# Side-chain swaps in a minibinder against a GIN domain protein

The target is a putative auto-transporter adhesin head GIN domain-containing protein from Bacteroidota. Its binding site consists mostly of loops, with a few strand residues.

Target sequence: MNRIYVFILTFFLIFACSEDANDCFQTSGSIIQQAFEVTSFDKIVVNRDIELIVKEAPEYAVIVETGENLINDVKVEIKENQLILTDNNTCNYVRAYGITKIYVEAPNLTEIRTSSQYEIASDGTLNYDDLTLISEDFNVETEFTVGDFRFTVNSENLTVVSNNLSFFYIDGVVEDLFVGFYAGAGRFEGENLVAQNVNIFHRGSNDMTVNPQESLLGELRGIGNLISVNEPPVVDVERIYTGRLIFD

Starting binder, 68 residues: MNLPRSGIKEEVFKAKKDEIKAASMDILAEYKANGYRIISKKYYLIEDSGDDDVESKWLLITEYEKRD

Structure prediction before any mutation:
Amino acid sequence: MNRIYVFILTFFLIFACSEDANDCFQTSGSIIQQAFEVTSFDKIVVNRDIELIVKEAPEYAVIVETGENLINDVKVEIKENQLILTDNNTCNYVRAYGITKIYVEAPNLTEIRTSSQYEIASDGTLNYDDLTLISEDFNVETEFTVGDFRFTVNSENLTVVSNNLSFFYIDGVVEDLFVGFYAGAGRFEGENLVAQNVNIFHRGSNDMTVNPQESLLGELRGIGNLISVNEPPVVDVERIYTGRLIFD
Amino acid sequence: MNLPRSGIKEEVFKAKKDEIKAASMDILAEYKANGYRIISKKYYLIEDSGDDDVESKWLLITEYEKRD
């Protein structure tokens, strides 16, 4: 069904990329899309210069949208159930960083890690039961682990871990939410995320905003505040430093 | 914050060598809170105190662009 359409489109776009290697200093060329053959995965790592869009779907798919002069240096690989997305465009010193978007479809994901300055967003609601979002640089030094997450979820467990600058804009419904800011100045904006049980570890300097229905537990260990838009029946948040719990 | 839609900004700050990322985080987060994306960030030592227990002077170079 779609394979013939994709192959025909790919053949047409090959003619647009007939220019020589000295084109590394030209523009990115026309925007094209190319599908990549992939096996199954349940984790994603997105590296620098890539915007990621994730959609829940019954089948696995990876489509790279970028300039025709850039596509051959965008790498899509799977290692140990992990989809690794890398932009190796070292020849392109001409404008328009942030042109590369990768569309990923998967029936289920358990972990998404950013090493990119660009956004990771859901296309629609992700009904993944156990999802972890990661913005950490302790294990890999990178100057680019600063991009944001923008997700709509319907999950049993959502875990958010950051020691850097990512802002997390999360809405939807979860049973259990954990937000761990171990350092940094990232934000959690979850006023529209209805969460039954919220547990936090906050050693960051910026705000966490949550919407707990049954319980709000955790520790405030830094200067950043915890803002709760609802006061649930169980509240047990220990203030260890100057950050405050604020009911708004 | 009144910055162009895109550009490079230089900011000087003081920190111990093992605290430079932590000391700069609030500076960088302000860009994002004002609708900017951080494209790159780089740190350069400009005045060495000579003592790891004393703050040195650092240059933060931030490349930014307005998020649409």
């Amino acid at each position: 069904m779609n394979r013939i359409y994709v192959f025909i489109l790919t053949f047409f776009l090959i003619f647009a990329c007939s220019e020589d290697a000295n084109d590394c200093f030209q523009t990115s060329g026309s925007i094209i899309q190319q599908a990549f053959e992939v096996t199954s995965f349940d984790k994603i790592v997105v590296n620098r210069d890539i915007e990621l869009i994730v959609k829940e779907a019954p089948e696995y798919a990876v489509i790279v949208e970028t300039g025709e002069n850039l596509i051959n240096d965008v790498k899509v690989e799977i290692k140990e159930n992990q989809l690794i997305l890398t932009d190796n465009n070292t020849c392109n010193y001409v404008r328009a960083y942030g042109i590369t978007k990768i569309y990923v479809e998967a029936p289920n994901l358990t972990e998404i890690r950013t090493s990119s300055q660009y956004e990771i967003a859901s296309d629609g609601t992700l009904n993944y039961d156990d999802l972890t979002l990661i913005s950490e640089d302790f294990n890999v030094e990178t100057e680019f682990t600063v991009g944001d997450f923008r997700f709509t979820v319907n999950s049993e467990n959502l875990t958010v871990v950051s020691n850097n600058l990512s802002f997390f804009y999360i809405d939807g419904v979860v049973e259990d939410l954990f937000v761990g800011f171990y350092a940094g100045a990232g934000r959690f904006e979850g006023e529209n995320l209805v969460a039954q049980n919220v547990n936090i570890f906050h050693r960051g300097s910026n705000d966490m905003t949550v919407n707990p229905q049954e319980s709000l537990l955790g520790e405030l260990r830094g200067i950043g505040n915890l803002i709760s838009v609802n006061e649930p029946p169980v509240v047990d948040v220990e203030r260890i430093y100057t950050g405050r719990l604020i009911f708004d | 914050m009144n910055l162009p839609r895109s550009g490079i900004k230089e900011e000087v700050f003081k920190a111990k060598k093992d605290e430079i990322k932590a000391a700069s985080m609030d500076i960088l987060a302000e860009y994002k809170a004002n609708g900017y994306r951080i494209i790159s960030k780089k740190y350069y030592l400009i005045e060495d105190s000579g003592d790891d227990d004393v703050e040195s002077k650092w240059l933060l170079i931030t490349e930014y662009e307005k998020r649409d």

All structures and outcomes here are predictions, with no binding experiments behind them. Each candidate is built from and compared with the reference, the best design so far. Swaps are always in the binder.

## Helix 1 and strand 2

Problem: Met25, in helix 1, rests against target Asn164, Leu165 and Gly184. Does Met25Gln improve complementarity at the interface?

Solution: No, predicted binding worsens, and Met25 stays. The candidate has no reliable bound arrangement. A polar amide probably suits this patch less well than methionine's flexible, nonpolar chain.

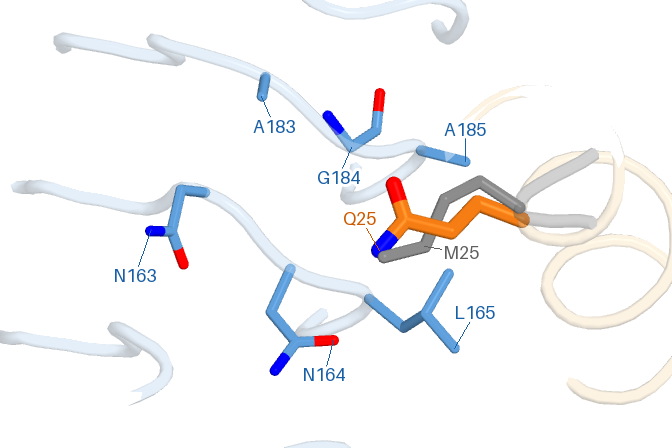
Met25Gln, with the old side chain gray, the new one orange, and target residues including Asn164, Leu165 and Gly184 blue. Each close-up shows one of several predicted models, with close polar atoms joined by dashes; a bond that most other predictions lack is treated as absent in the text.

Problem: Met25Gln now comes with Ile39Leu and Arg67Asp. Ile39, in strand 2, lies against target Tyr118, while the binder's loop residue Arg67 grazes target Tyr169. Would this candidate outcompete the reference?

Solution: No, it is predicted to lose and is set aside. Its placement is uncertain. Met25Gln, harmful alone, could account for this, but the swaps are not separated here.

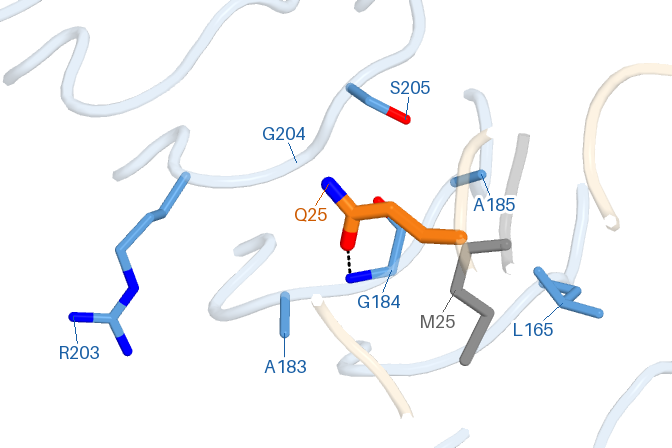
Met25Gln, one of this candidate's swaps, near target Leu165, Gly184 and Ser205.

Problem: Is Ile39Leu alone, at the contact with target Tyr118, bad news for binding?

Solution: No, the prediction is neither good nor bad, and Ile39 stays. Leucine keeps that contact and also reaches target Tyr97. Either hydrophobic shape seems to suit these rings.

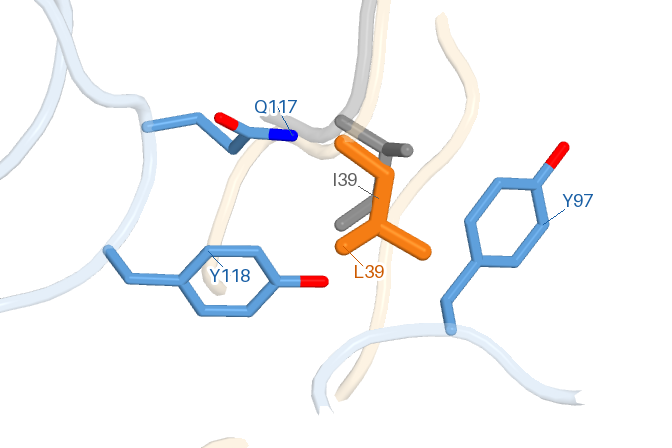
Ile39Leu beside target Tyr97, Gln117 and Tyr118.

Problem: Asp26, in helix 1, hydrogen-bonds to target Ser205. Is Asp26Gly affinity-enhancing, affinity-reducing or affinity-neutral?

Solution: It is computed to be affinity-neutral, so the reference stands. Glycine loses the bond and only brushes target Ala185, suggesting that the bond contributes little in this design.

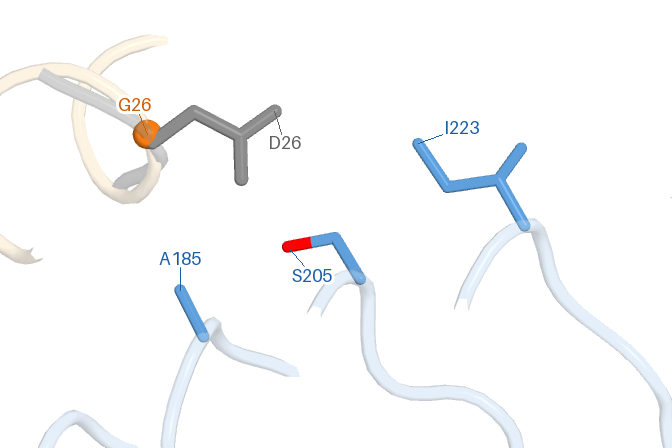
Asp26Gly near target Ala185 and Ser205.

Problem: Lys21, in helix 1, forms a salt bridge with target Asp137. Does binding go down after Lys21Tyr?

Solution: No, predicted binding stays about level, and Lys21 is kept. Tyrosine gives up the bridge for a glancing contact with target Asn164. The charge pair may be worth little, as is common where water competes for both partners.

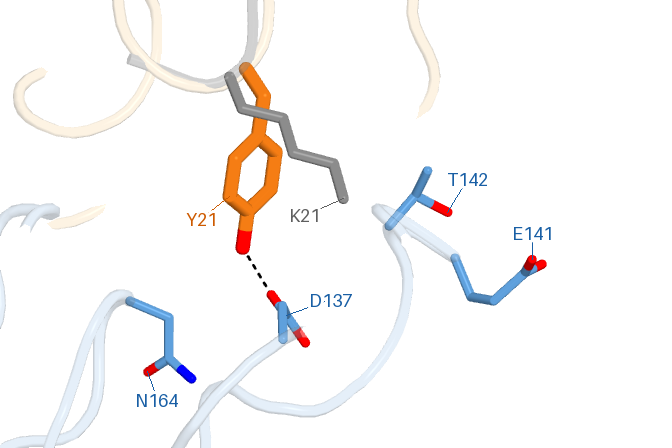
Lys21Tyr near target Asp137 and Asn164.

Problem: Lys41, in strand 2, leans on target Glu143. Does Lys41His improve complementarity?

Solution: Yes, modelled binding improves, and this candidate becomes the reference. Histidine hydrogen-bonds to the backbone of target Glu143, and binder Ala29 gains contact with target Phe167. A compact ring may fit this target loop better than a long, mobile lysine, although the new bond need not be the cause.

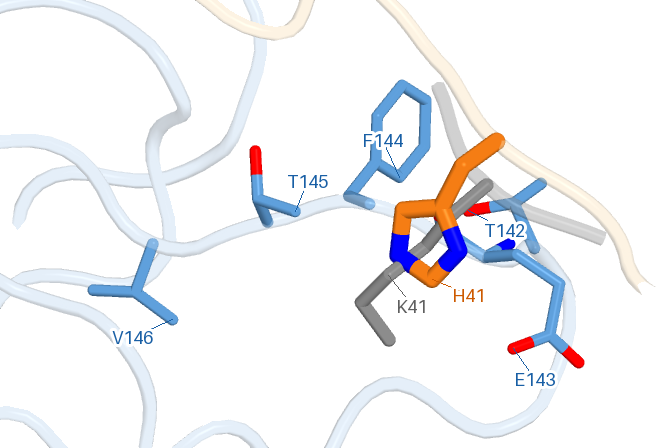
Lys41His beside the target loop from Thr142 to Val146.

## Along the face of helix 1

Problem: Ala22 has no lasting contact with the target. Would the Ala22Gln candidate outcompete the reference?

Solution: Yes, it is predicted to win by a wide margin, and Gln22 is carried forward. Glutamine lies against target Gly184, hydrogen-bonding to its backbone and to target Ser205. Its length probably brings the amide to partners that alanine cannot reach. Elsewhere, binder Arg67 loses both a salt bridge to target Asp148 and a like-charge approach to target Arg150.

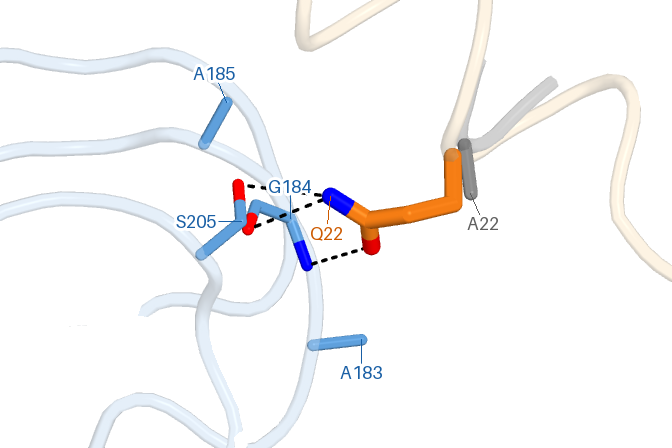
Ala22Gln beside target Gly184 and Ser205.

Problem: Binder Asp26 still hydrogen-bonds to target Ser205. Is Asp26Val bad news for binding?

Solution: Yes, the prediction is very bad news, and Asp26 stays. Valine only skims target Ala185 and Ser205. Binder Lys21 also loses its bridge to target Asp137, and binder His41 its contacts with target Glu143. Since glycine is tolerated, albeit in an earlier reference, valine's branched, nonpolar bulk may be shifting the binder, with the missing bond a lesser factor.

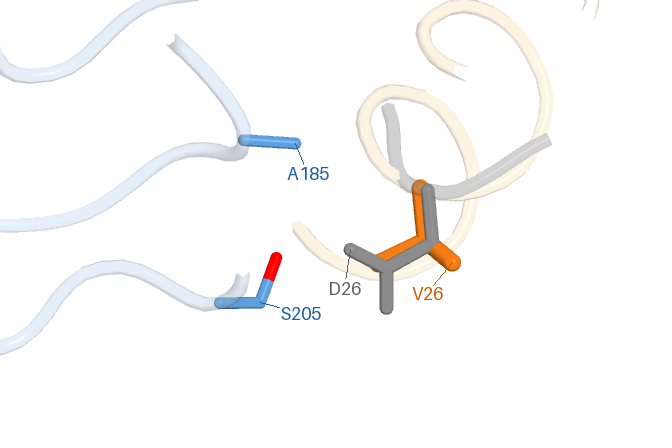
Asp26Val near target Ala185 and Ser205.

Problem: A candidate combines Gln22Pro, Lys32Leu and Glu47Asp. Gln22 bonds to target Gly184 and Ser205. Lys32 hydrogen-bonds to the backbones of target Val146 and Leu165, forms a salt bridge with target Asp148, and lies against target Leu165 and Phe167. Glu47, in strand 2, has no stable target contact. How should the effect on affinity be categorised?

Solution: The combination is predicted to be strongly affinity-reducing and is dropped. No dependable complex emerges. Proline may disrupt the helix, and leucine cannot replace lysine's polar bonds, but this candidate alone cannot apportion the blame.

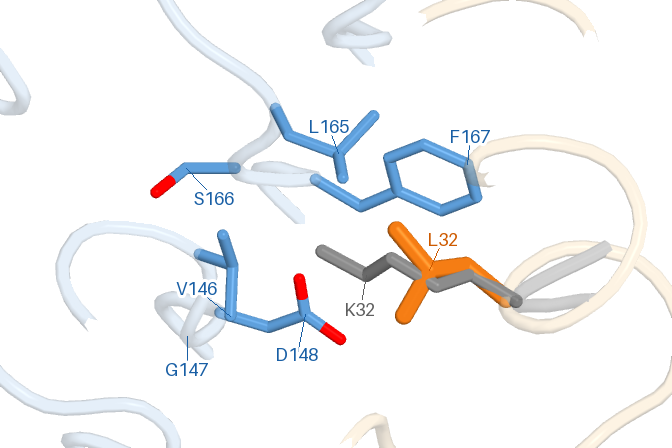
Lys32Leu near target Val146, Asp148 and Leu165, with the candidate overlaid on the reference's pose.

Problem: Binder Ala29 sits against target Phe167. Does binding go down after Ala29Leu?

Solution: Yes, predicted binding falls sharply, and Ala29 stays. The binder cannot be placed with confidence. Plausibly the helix runs too close to the target here to accommodate leucine.

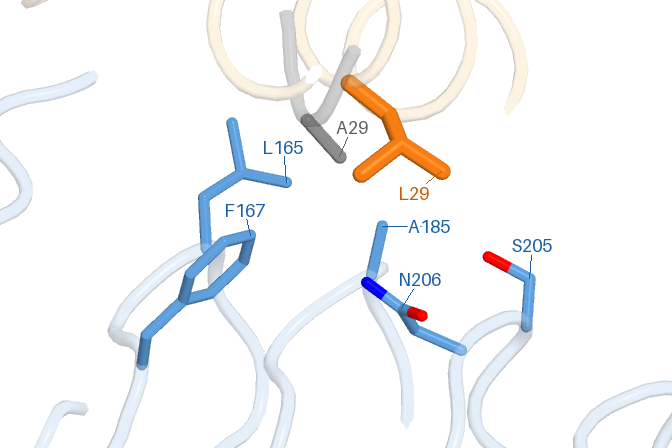
Ala29Leu among target Leu165, Phe167 and Ala185.

Problem: Binder Lys32 links target Val146, Asp148, Leu165 and Phe167. Does Lys32Leu alone improve complementarity?

Solution: No, computed binding worsens greatly, and the reference holds. With no convincing docked structure, the reason is an inference: leucine offers nonpolar surface but no ammonium group for the target's carboxylate and backbone oxygens.

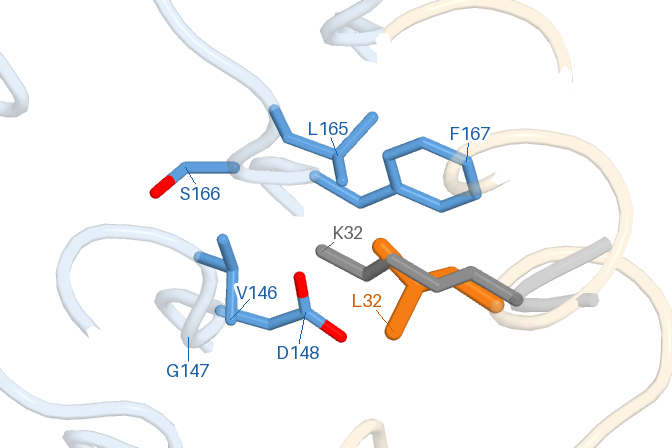
Lys32Leu superimposed on the reference's pose, near target Asp148, Leu165 and Phe167.

Problem: Lys32Trp puts an aromatic side chain into that same network. Would this candidate outcompete the reference?

Solution: No, it is expected to lose heavily, so Lys32 remains. Again the bound position is unresolved. Tryptophan is bulky and, like leucine, uncharged, which suggests that the site favors a slender chain with a positive tip.

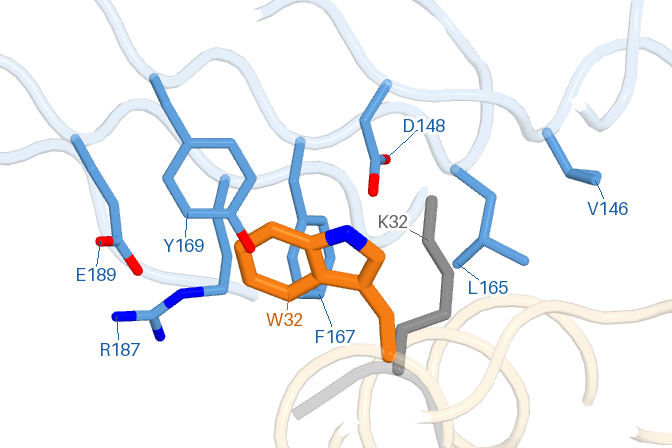
Lys32Trp superimposed on the reference's pose, near target Asp148, Phe167 and Arg187.

## The strands and the helix flanks

Problem: Glu63, in strand 3, makes no persistent target contact. Is Glu63Asn bad news for binding?

Solution: No, predicted binding is much the same, and Glu63 stays. Asparagine finds no regular partner either, which probably explains the indifference.

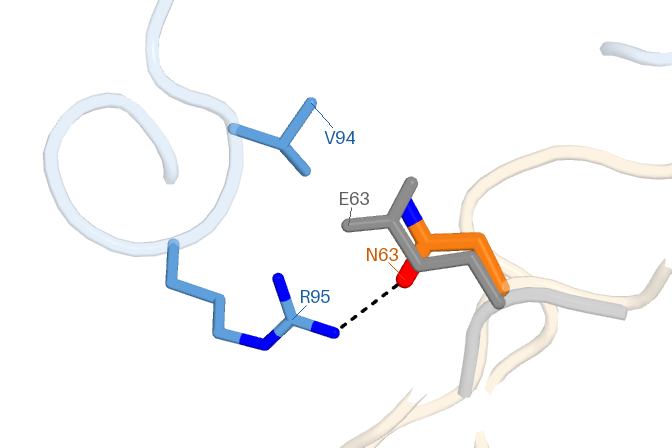
Glu63Asn with target Val94 and Arg95.

Problem: Binder His41 rests on target Glu143 and hydrogen-bonds to its backbone. Does His41Tyr enhance affinity, reduce it or leave it alone?

Solution: The swap is modelled as affinity-neutral, so the reference is unchanged. Tyrosine keeps the packing without the bond, suggesting that a ring matters more here than hydrogen bonding.

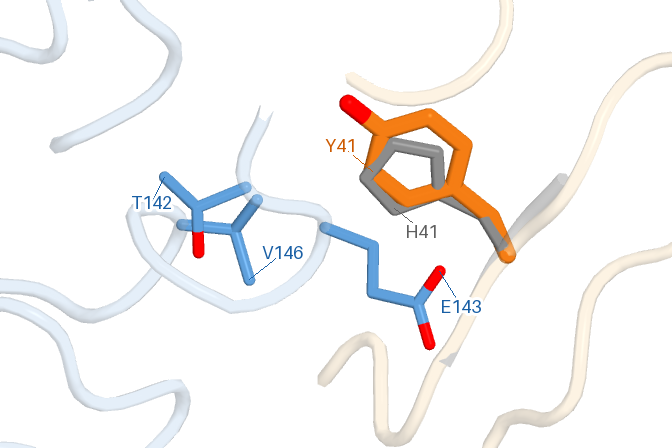
His41Tyr beside target Thr142, Glu143 and Val146.

Problem: A candidate combines Glu19Asp, Ala33Leu and His41Phe. In helix 1, Glu19 has no steady partner on the target and Ala33 just grazes target Phe167. His41 touches and bonds to target Glu143. Does binding go down?

Solution: No, predicted binding goes up instead, making this the reference. Leu33 settles against target Phe167 and Arg187, Phe41 rests on target Glu143, and Asp19 remains unengaged. Binder Ala29 loses its contact with target Phe167. Leucine's added packing is a plausible source of the gain, but no candidate isolates it.

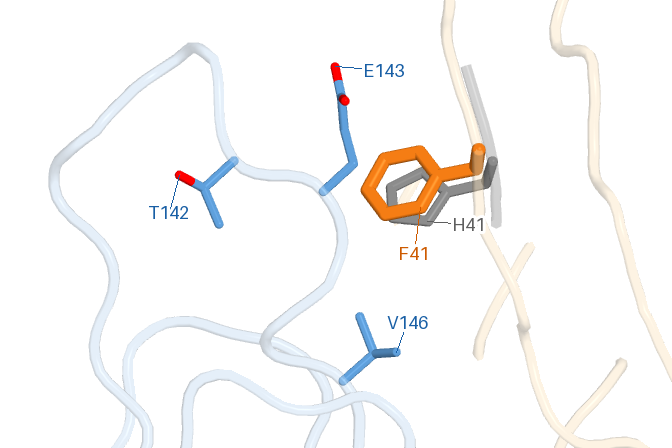
His41Phe, one of this candidate's swaps, beside target Thr142, Glu143 and Val146.

## The whole interface

The best design carries Glu19Asp, Ala22Gln, Ala33Leu and Lys41Phe. It is predicted to bind far better than the start, with a confidently modelled interface.

Final sequence: MNLPRSGIKEEVFKAKKDDIKQASMDILAEYKLNGYRIISFKYYLIEDSGDDDVESKWLLITEYEKRD

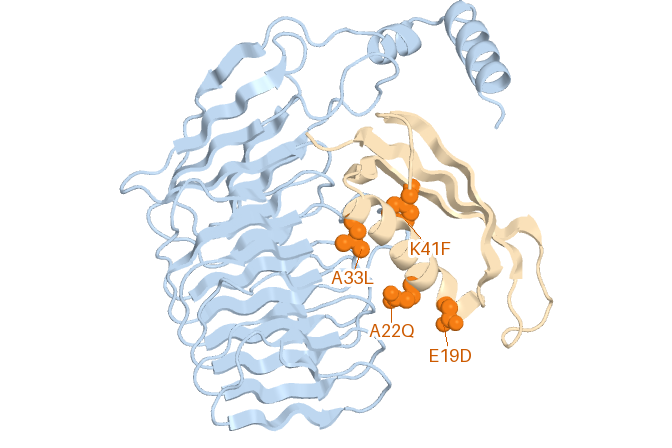
The final complex, with the target pale blue, the binder pale orange and side chains that differ from the start as orange spheres.

The predictions favor an interface carried by binder helix 1: lysine at 32 for target Asp148 and nearby backbone oxygens, glutamine at 22 for target Gly184 and Ser205, and nonpolar methionine at 25. On binder strand 2, they favor a ring at 41 against target Glu143 and accept isoleucine or leucine at 39. Leucine at binder position 33 may help by covering target Phe167 and Arg187.

The single swaps tried at binder positions 21 and 63 make little predicted difference. The changes to avoid are glutamine at 25, valine at 26, leucine in place of the small alanine at 29, and uncharged hydrophobic replacements for lysine at 32. Proline at 22 is also suspect, although it is tested only in combination.